Researcher: What surface does this minibinder cover?

Modeller: A patch of loops and short helical stretches on YdeN, a putative hydrolase from Actinomycetes, where prolines and aromatic rings lie among polar and acidic side chains.

Researcher: The target sequence is: MWNRSFLILHGVENRRPAEHWQYDLAQRLREHGEQVFYPQLPDPDQPSLDAWVEAIEAELRMMRGERVVVCHSLGCAAWFHVAARRGETPAADRVLLVGPPGPSAFSWDAIAGFTPEPLDLTRLKLAVATPRLVCSDNDPYCPEGAAEVFGRPLGCDVDLLTGAGHLAIPDGYGPWPSALDWCLDPGTRLTVN

The starting binder is: RNVFEIIESMTREEAEELLELAEREGASDLLIRIIKGFLSSNFPFPERGTGRTVEELLREIMS

Folding the sequences together gives this model.
């Protein structure tokens, strides 16, 4: 019997590379005896919102115990839509949002279908617990500032990391101990790598 | 082509020139922040550009 389950949602153009913090996180959580769902979301270079939501919903049906969702980039936007389709009943107990794309990024045709623009973020129930948002002050894909455009309307607990870029492999986000620590102990702050 | 696709196709040197030109031409605060975000992060700029001038690319972005 699993005490909790982790669902890891990657971003656009991601095939779960071994050098990514999400890959390391999955391995480390499994080493700690945790159940981890880390699906390859379909067509990562030309993602479909409906296909990603369907894949995420399939994983959610298999989760047991405390349900913890860990999102990077487009995975955050996908989770906003999953939550919106569920209404008042959260599908997860905790959520970590890492580097969500800002409104301007959805001008990019490949991800335009994931825009949160039609969603009322002030009404969105992402999880039972207060969502944790981790973002950087220099994310090129969120020039608007994620703390303002997502943290404030969603009511997130925010970790703003200086100089973290898009929190991706080139930015130094391979193994990321504080992400693991938060997964195991939700009071933990996420810190720069 | 959107702004992200254009900047991602530039060399770092071209993106630096783009920032200077965009500031001179009075581009929006949002565009300036996007360019600065790429330059201040560890984005892996390509070694070769597209062969188009920075002026042509800025004009396309701002059109």
């Amino acid at each position: 019997m699993w005490n909790r389950s982790f669902l890891i949602l990657h971003g656009v153009e991601n095939r779960r590379p071994a050098e990514h913090w999400q890959y390391d996180l999955a391995q480390r959580l499994r080493e700690h005896g945790e159940q981890v769902f880390y699906p390859q979301l379909p067509d990562p270079d030309q993602p479909s919102l409906d296909a990603w939501v369907e894949a995420i919903e399939a994983e959610l049906r298999m989760m047991r115990g405390e349900r913890v969702v860990v999102c990077h980039s487009l995975g955050c936007a996908a989770w906003f839509h999953v939550a919106a389709r569920r209404g008042e009943t959260p599908a997860a107990d905790r959520v970590l949002l890492v580097g969500p794309p800002g409104p301007s990024a959805f001008s990019w045709d490949a991800i335009a279908g994931f825009t949160p623009e039609p969603l009322d973020l002030t009404r969105l129930k992402l999880a039972v617990a207060t969502p944790r948002l981790v973002c950087s002050d220099n994310d090129p894909y969120c020039p608007e500032g994620a703390a303002e455009v997502f943290g404030r309307p969603l009511g997130c607990d925010v970790d703003l990391l200086t100089g973290a870029g898009h929190l991706a492999i080139p930015d130094g986000y391979g193994p990321w101990p504080s992400a693991l620590d938060w997964c195991l102990d939700p009071g933990t702050r996420l810190t720069v790598n | 082509r959107n702004v992200f696709e254009i900047i991602e196709s530039m060399t770092r040197e071209e993106a630096e020139e783009l920032l200077e030109l965009a500031e001179r031409e009075g581009a929006s605060d949002l565009l300036i922040r996007i360019i600065k975000g790429f330059l201040s992060s560890n984005f892996p700029f390509p070694e070769r550009g597209t062969g188009r001038t920075v002026e042509e690319l800025l004009r396309e972005i701002m059109s």

How should I read the outcomes?

Modeller: The structures are computed, and every verdict on binding is a prediction drawn from them, not a measurement. Each round is compared with the template, the best design so far. The binder has 63 residues, so those numbered above 100 are the target's.

Researcher: What comes of swapping isoleucine 34 to leucine, in helix 3?

Modeller: Ile34 rests on the target's Pro143. Predicted binding is weaker, so the template stays. Leucine still meets Pro143, but the binder's Glu5 loses Trp108. Isoleucine's branching may fit better here.

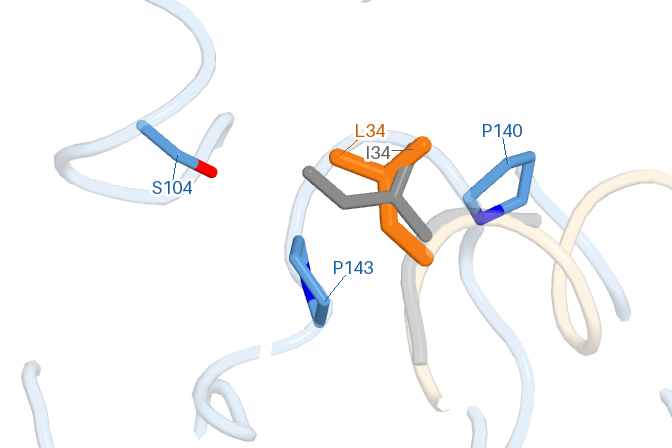
Isoleucine 34 to leucine, with the old side chain gray, the new one orange, and target Ser104, Pro140 and Pro143 blue. Throughout, dashed lines are the polar contacts of just the one model drawn; the text goes by what most predictions agree on, which may be fewer bonds.

Researcher: And leucine 30 to isoleucine with arginine 33 to lysine?

Modeller: In helix 3, Leu30 lies against Pro143 and Glu144, while Arg33 hydrogen-bonds to Pro143's backbone. The pair is predicted to be beneficial and enters the template. Ile30 keeps both partners, and Lys33 leans on Pro143 without the bond. Better nonpolar fit may explain it, though neither swap is isolated.

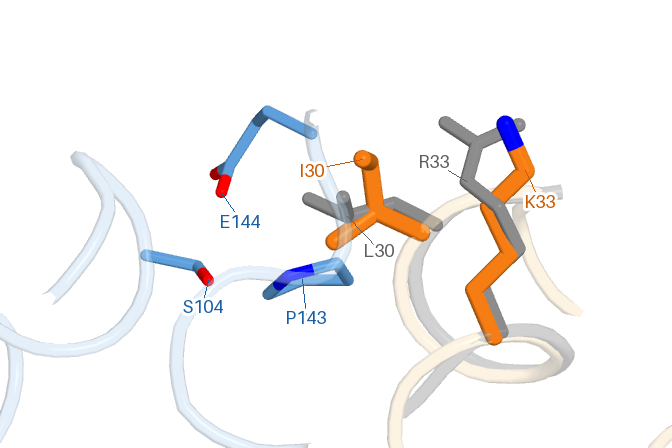
Leucine 30 to isoleucine and arginine 33 to lysine, beside target Ser104, Pro143 and Glu144.

Researcher: What about phenylalanine 38 to methionine with threonine 50 to serine?

Modeller: Phe38, in helix 3, covers Pro140 and Tyr141; loop residue Thr50 has no lasting target contact. Predicted binding is much weaker, and both swaps are dropped. Met38 reaches only Pro140, and Ser50 stays unengaged. A flat ring probably suits proline and tyrosine better than a flexible chain does.

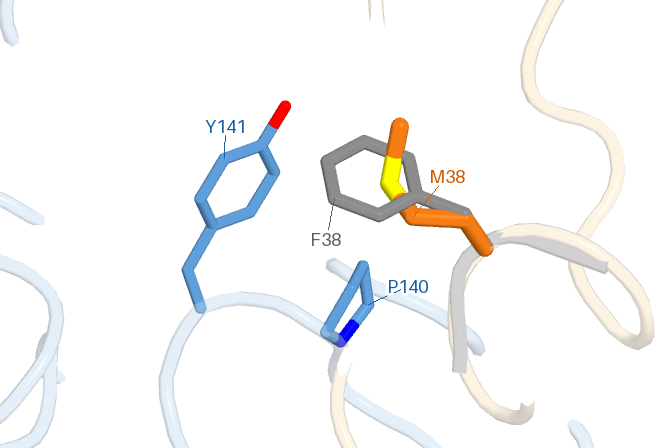
Phenylalanine 38 to methionine, beside target Pro140 and Tyr141.

Researcher: Phenylalanine 4 to valine with glycine 37 to alanine?

Modeller: Phe4, in helix 1, spans Ser104, Ala105 and Tyr141; Gly37, in helix 3, grazes Asn138 and Pro140. This round is predicted to be strongly deleterious. Val4 retains only Tyr141, Glu5 loses Trp108, and Lys33 loses Pro143. Ala37 settles against Asn138 and Pro140, and Glu8 and Ser41 gain packing, but that apparently cannot replace the large ring.

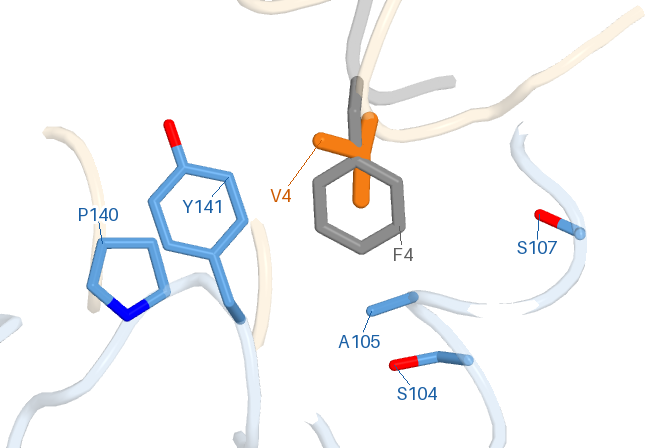
Phenylalanine 4 to valine, beside target Ser104, Ala105 and Tyr141.

Researcher: How about lysine 33 to glutamine with serine 41 to arginine?

Modeller: Lys33 leans on Pro143, and Ser41, in the loop after helix 3, skims Asn138, Pro140, Gly165 and Asp171. Predicted binding is far weaker. No reliable bound arrangement emerges, so new contacts are unknown. Arginine may be too bulky there, but either swap could be responsible.

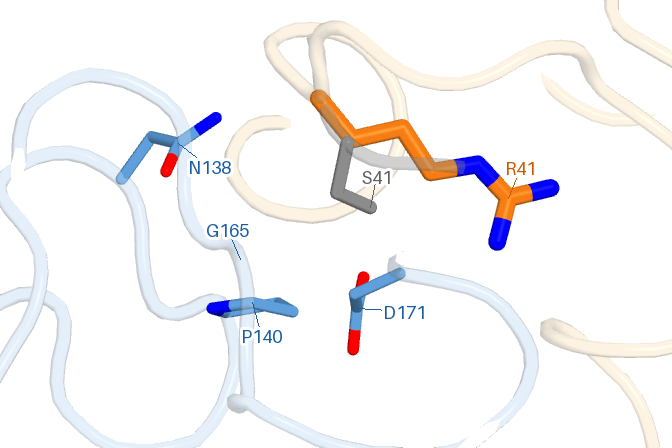
Serine 41 to arginine, beside target Asn138, Pro140, Gly165 and Asp171.

Researcher: And phenylalanine 38 to isoleucine?

Modeller: This removes the ring lying on Pro140 and Tyr141. Alone, the swap is predicted to be highly deleterious, and the binder cannot be placed with confidence. Hydrophobicity seems insufficient without phenylalanine's shape and reach.

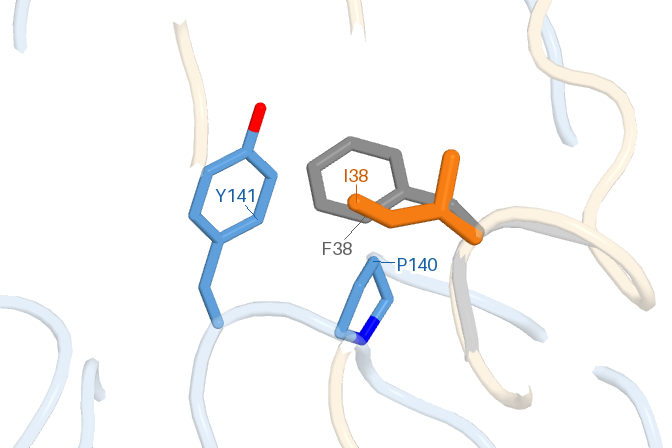
Phenylalanine 38 to isoleucine, beside target Pro140 and Tyr141.

Researcher: What of isoleucine 30 to valine with serine 40 to glutamate?

Modeller: Ile30 contacts Pro143 and Glu144; Ser40, ending helix 3, hydrogen-bonds to Asn138 through both backbone and side chain. The pair makes predicted binding much weaker. Val30 only brushes the target, Glu40 keeps just the backbone bond, and the binder's Asn42 loses its bond to Asp171. Valine may be too short, and glutamate a poor substitute for a small hydroxyl.

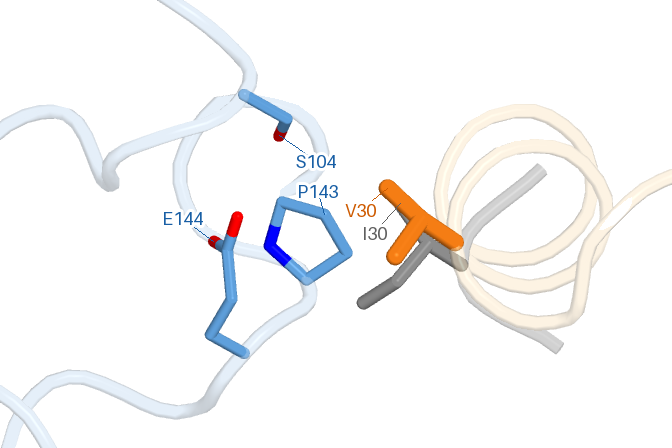
Isoleucine 30 to valine, beside target Ser104, Pro143 and Glu144.

Researcher: Glycine 37 to asparagine?

Modeller: Gly37, lacking a side chain, hardly reaches Asn138 and Pro140. Predicted binding is stronger, and Asn37 joins the template. It nestles against Asn138, Asp139 and Pro140 and hydrogen-bonds to Asp139's backbone, while Ser41 now rests on Pro140. The amide probably fills a gap while giving the target's backbone a polar partner.

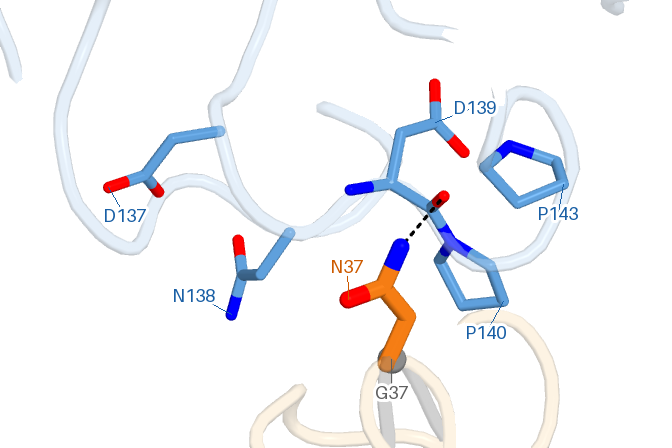
Glycine 37 to asparagine, beside target Asn138, Asp139 and Pro140.

Researcher: And isoleucine 30 to methionine with phenylalanine 43 to asparagine?

Modeller: Here Ile30 lightly touches Ser104, Pro143 and Glu144, and loop residue Phe43 grazes Tyr141. The combination is predicted to be strongly deleterious and is discarded. With no dependable placement of the binder, contacts cannot explain why.

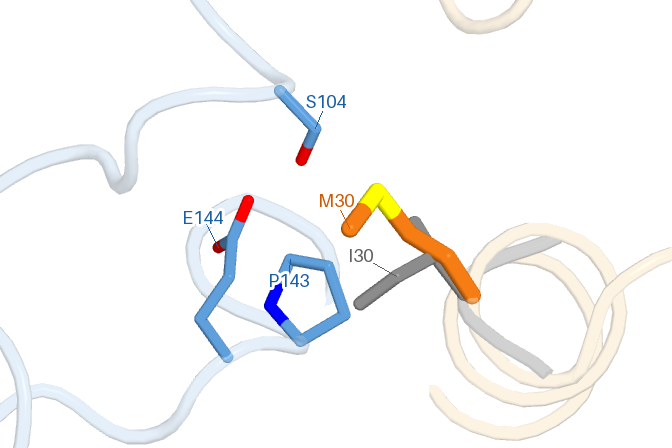
Isoleucine 30 to methionine, overlaid on the template's pose beside target Ser104, Pro143 and Glu144.

Researcher: What does isoleucine 34 to histidine do?

Modeller: Ile34 sits on Pro143. With histidine, predicted binding is far weaker, and the bound arrangement is uncertain. Taken with leucine's result, this suggests the site prefers isoleucine's particular nonpolar shape.

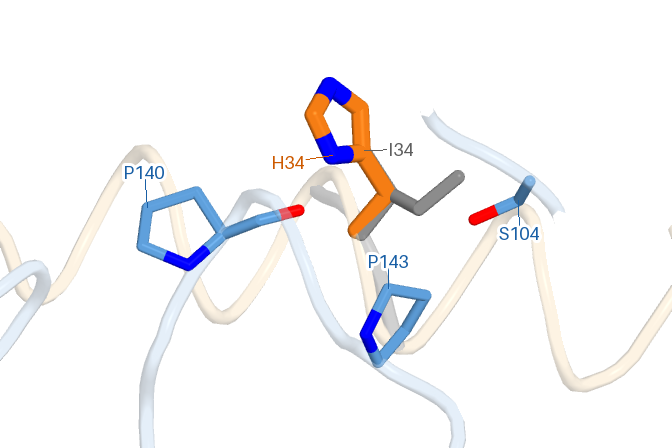
Isoleucine 34 to histidine, overlaid on the template's pose beside target Ser104, Pro140 and Pro143.

Researcher: Asparagine 2 to serine with asparagine 42 to glycine?

Modeller: Both are in loops. Asn2 touches Ser107 and Trp108; Asn42 touches Pro170 and Asp171, bonding to the latter through its own backbone. The swaps are predicted to be beneficial and are carried forward. Ser2 keeps only Trp108, Gly42 keeps only the backbone bond, and Glu5 loses a hydrogen bond to Trp108. These losses don't explain the gain; perhaps glycine lets the loop turn more easily.

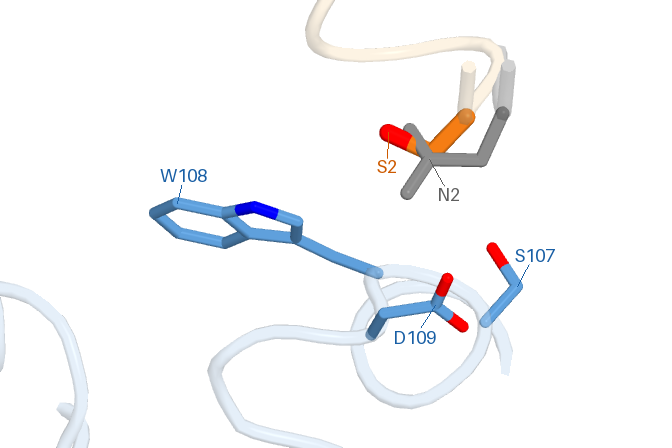
Asparagine 2 to serine, beside target Ser107, Trp108 and Asp109.

Researcher: How about phenylalanine 38 to arginine with phenylalanine 43 to leucine?

Modeller: Phe38 covers Pro140 and Tyr141, while Phe43 skims Tyr141 and Asp171. Predicted binding is much weaker, so the template stands. Arg38 scarcely reaches Pro140, and Ser2 loses Trp108. Leu43 moves onto Pro140 and Tyr141, but seemingly cannot compensate for the ring at 38.

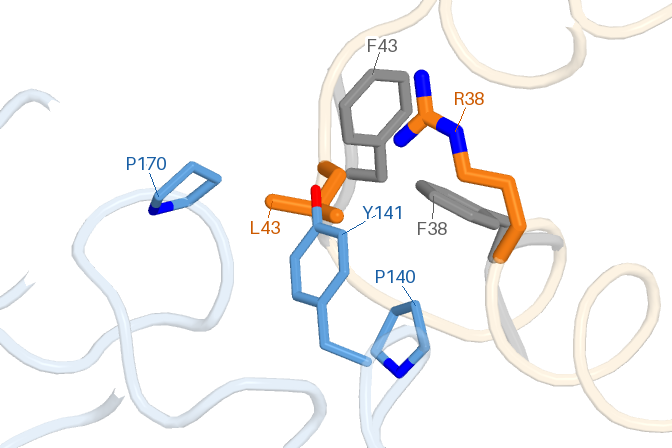
Phenylalanine 38 to arginine and phenylalanine 43 to leucine, beside target Pro140, Tyr141 and Pro170.

Researcher: And asparagine 37 to isoleucine with phenylalanine 43 to threonine?

Modeller: Asn37 lies along Asn138 to Pro140, bonded to Asp139's backbone; Phe43 has only glancing contact with Tyr141 and Asp171. The prediction is strongly deleterious, with no trustworthy pose. Isoleucine's side chain cannot make that bond, which may matter, though losing Phe43 could contribute too.

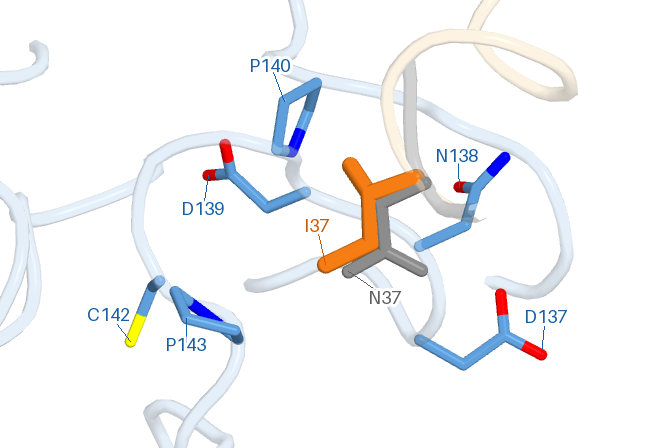
Asparagine 37 to isoleucine, overlaid on the template's pose beside target Asn138, Asp139 and Pro140.

Researcher: Glutamate 20 to alanine with lysine 33 to arginine?

Modeller: Glu20, in helix 2, has no consistent target partner, and Lys33 rests on Pro143. The round is predicted to be neutral, leaving the template unchanged. Ala20 remains unengaged, and Arg33 also rests on Pro143, probably because both basic residues offer a similar hydrocarbon stem.

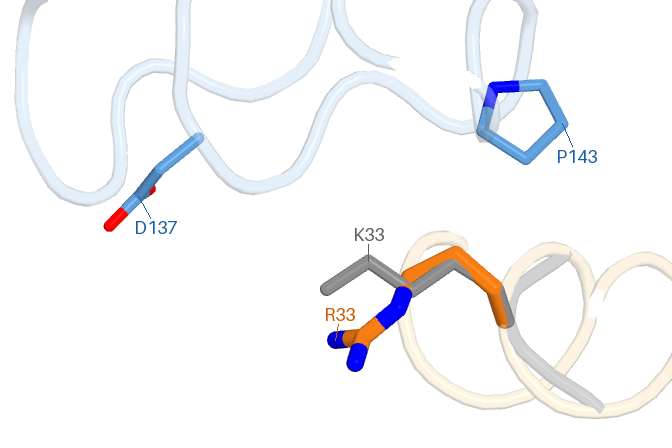
Lysine 33 to arginine, beside target Asp137 and Pro143.

Researcher: What about lysine 33 to arginine with lysine 36 to arginine?

Modeller: Lys33 meets Pro143, whereas Lys36, also in helix 3, makes no regular target contact. Predicted binding is about the same, and neither swap is kept. Arg33 holds Pro143, and Arg36 gains nothing. This tolerance hints that Ile30 mattered more than Lys33 when they arrived together.

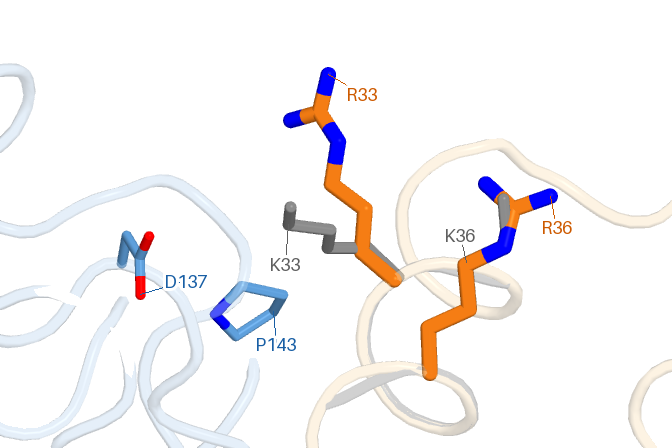
Lysine 33 to arginine and lysine 36 to arginine, with target Asp137 and Pro143.

Researcher: Glutamate 8 to methionine?

Modeller: Glu8, in helix 1, hydrogen-bonds to Tyr141. The swap is predicted to be neutral, so glutamate stays. Met8 lies against Trp108 and Tyr141, and Ser2 shifts from Trp108 to Ser107. Nonpolar packing plausibly offsets the lost bond.

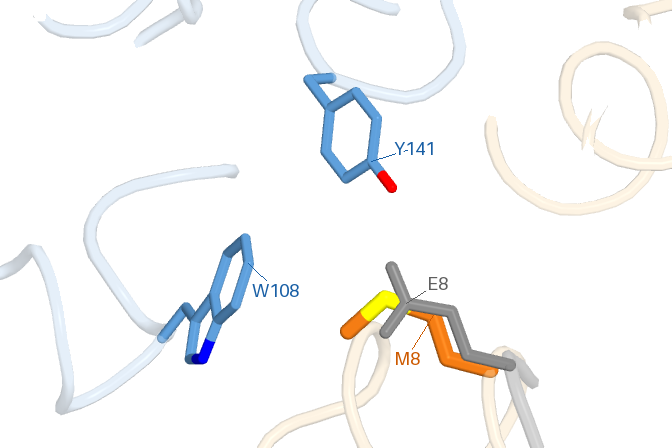
Glutamate 8 to methionine, beside target Trp108 and Tyr141.

Researcher: And serine 41 to aspartate?

Modeller: Ser41 sits against Pro140. Aspartate leaves predicted binding far weaker, with no convincing bound arrangement. The target's nearby Asp171 may repel it; since the round containing arginine also fared poorly, limited room could be the common cause.

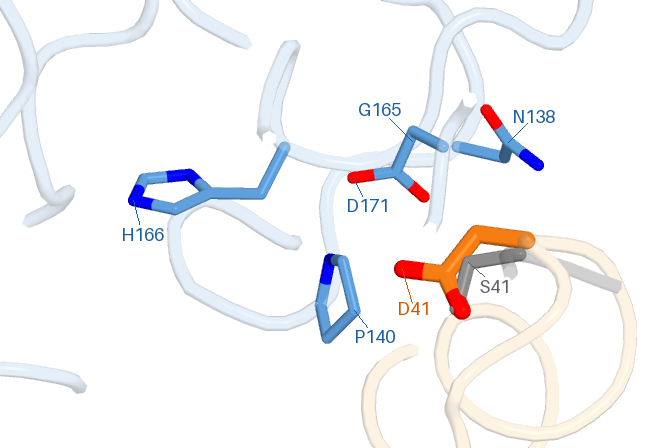
Serine 41 to aspartate, overlaid on the template's pose beside target Asn138, Pro140 and Asp171.

Researcher: Which design comes out best?

Modeller: The one carrying Ser2, Ile30, Lys33, Asn37 and Gly42. Its predicted binding is far stronger than the starting binder's, and its interface is confidently modelled.

Its sequence is: RSVFEIIESMTREEAEELLELAEREGASDILIKIIKNFLSSGFPFPERGTGRTVEELLREIMS

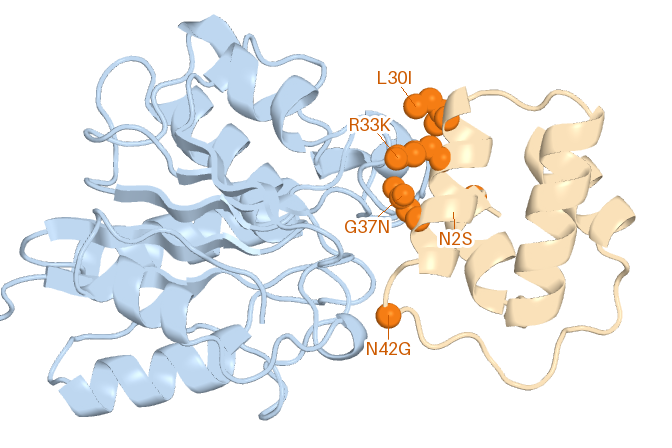
The final complex, with the target pale blue, the binder pale orange and side chains differing from the start as orange spheres.

Researcher: So what does this target want from a binder?

Modeller: The predictions favor closely fitted nonpolar side chains over the target's Pro140, Tyr141 and Pro143: phenylalanines at binder positions 4 and 38, and isoleucines at 30 and 34. Beside these, they favor compact hydrogen-bonding groups, with Asn37 meeting Asp139's backbone, Ser40 meeting Asn138, and Gly42's backbone meeting Asp171. At the edges, Ser2 and Glu5 cover Trp108, and Pro44 covers Pro170.

Position 33 accepts lysine or arginine, and position 8 glutamate or methionine. The predictions argue against replacing the ring at 38, reshaping Ile34 or putting a charge at 41. Shrinking Phe4 or Ile30, lengthening Ser40 and replacing Asn37 or Phe43 also look unfavorable, though that evidence comes from paired swaps.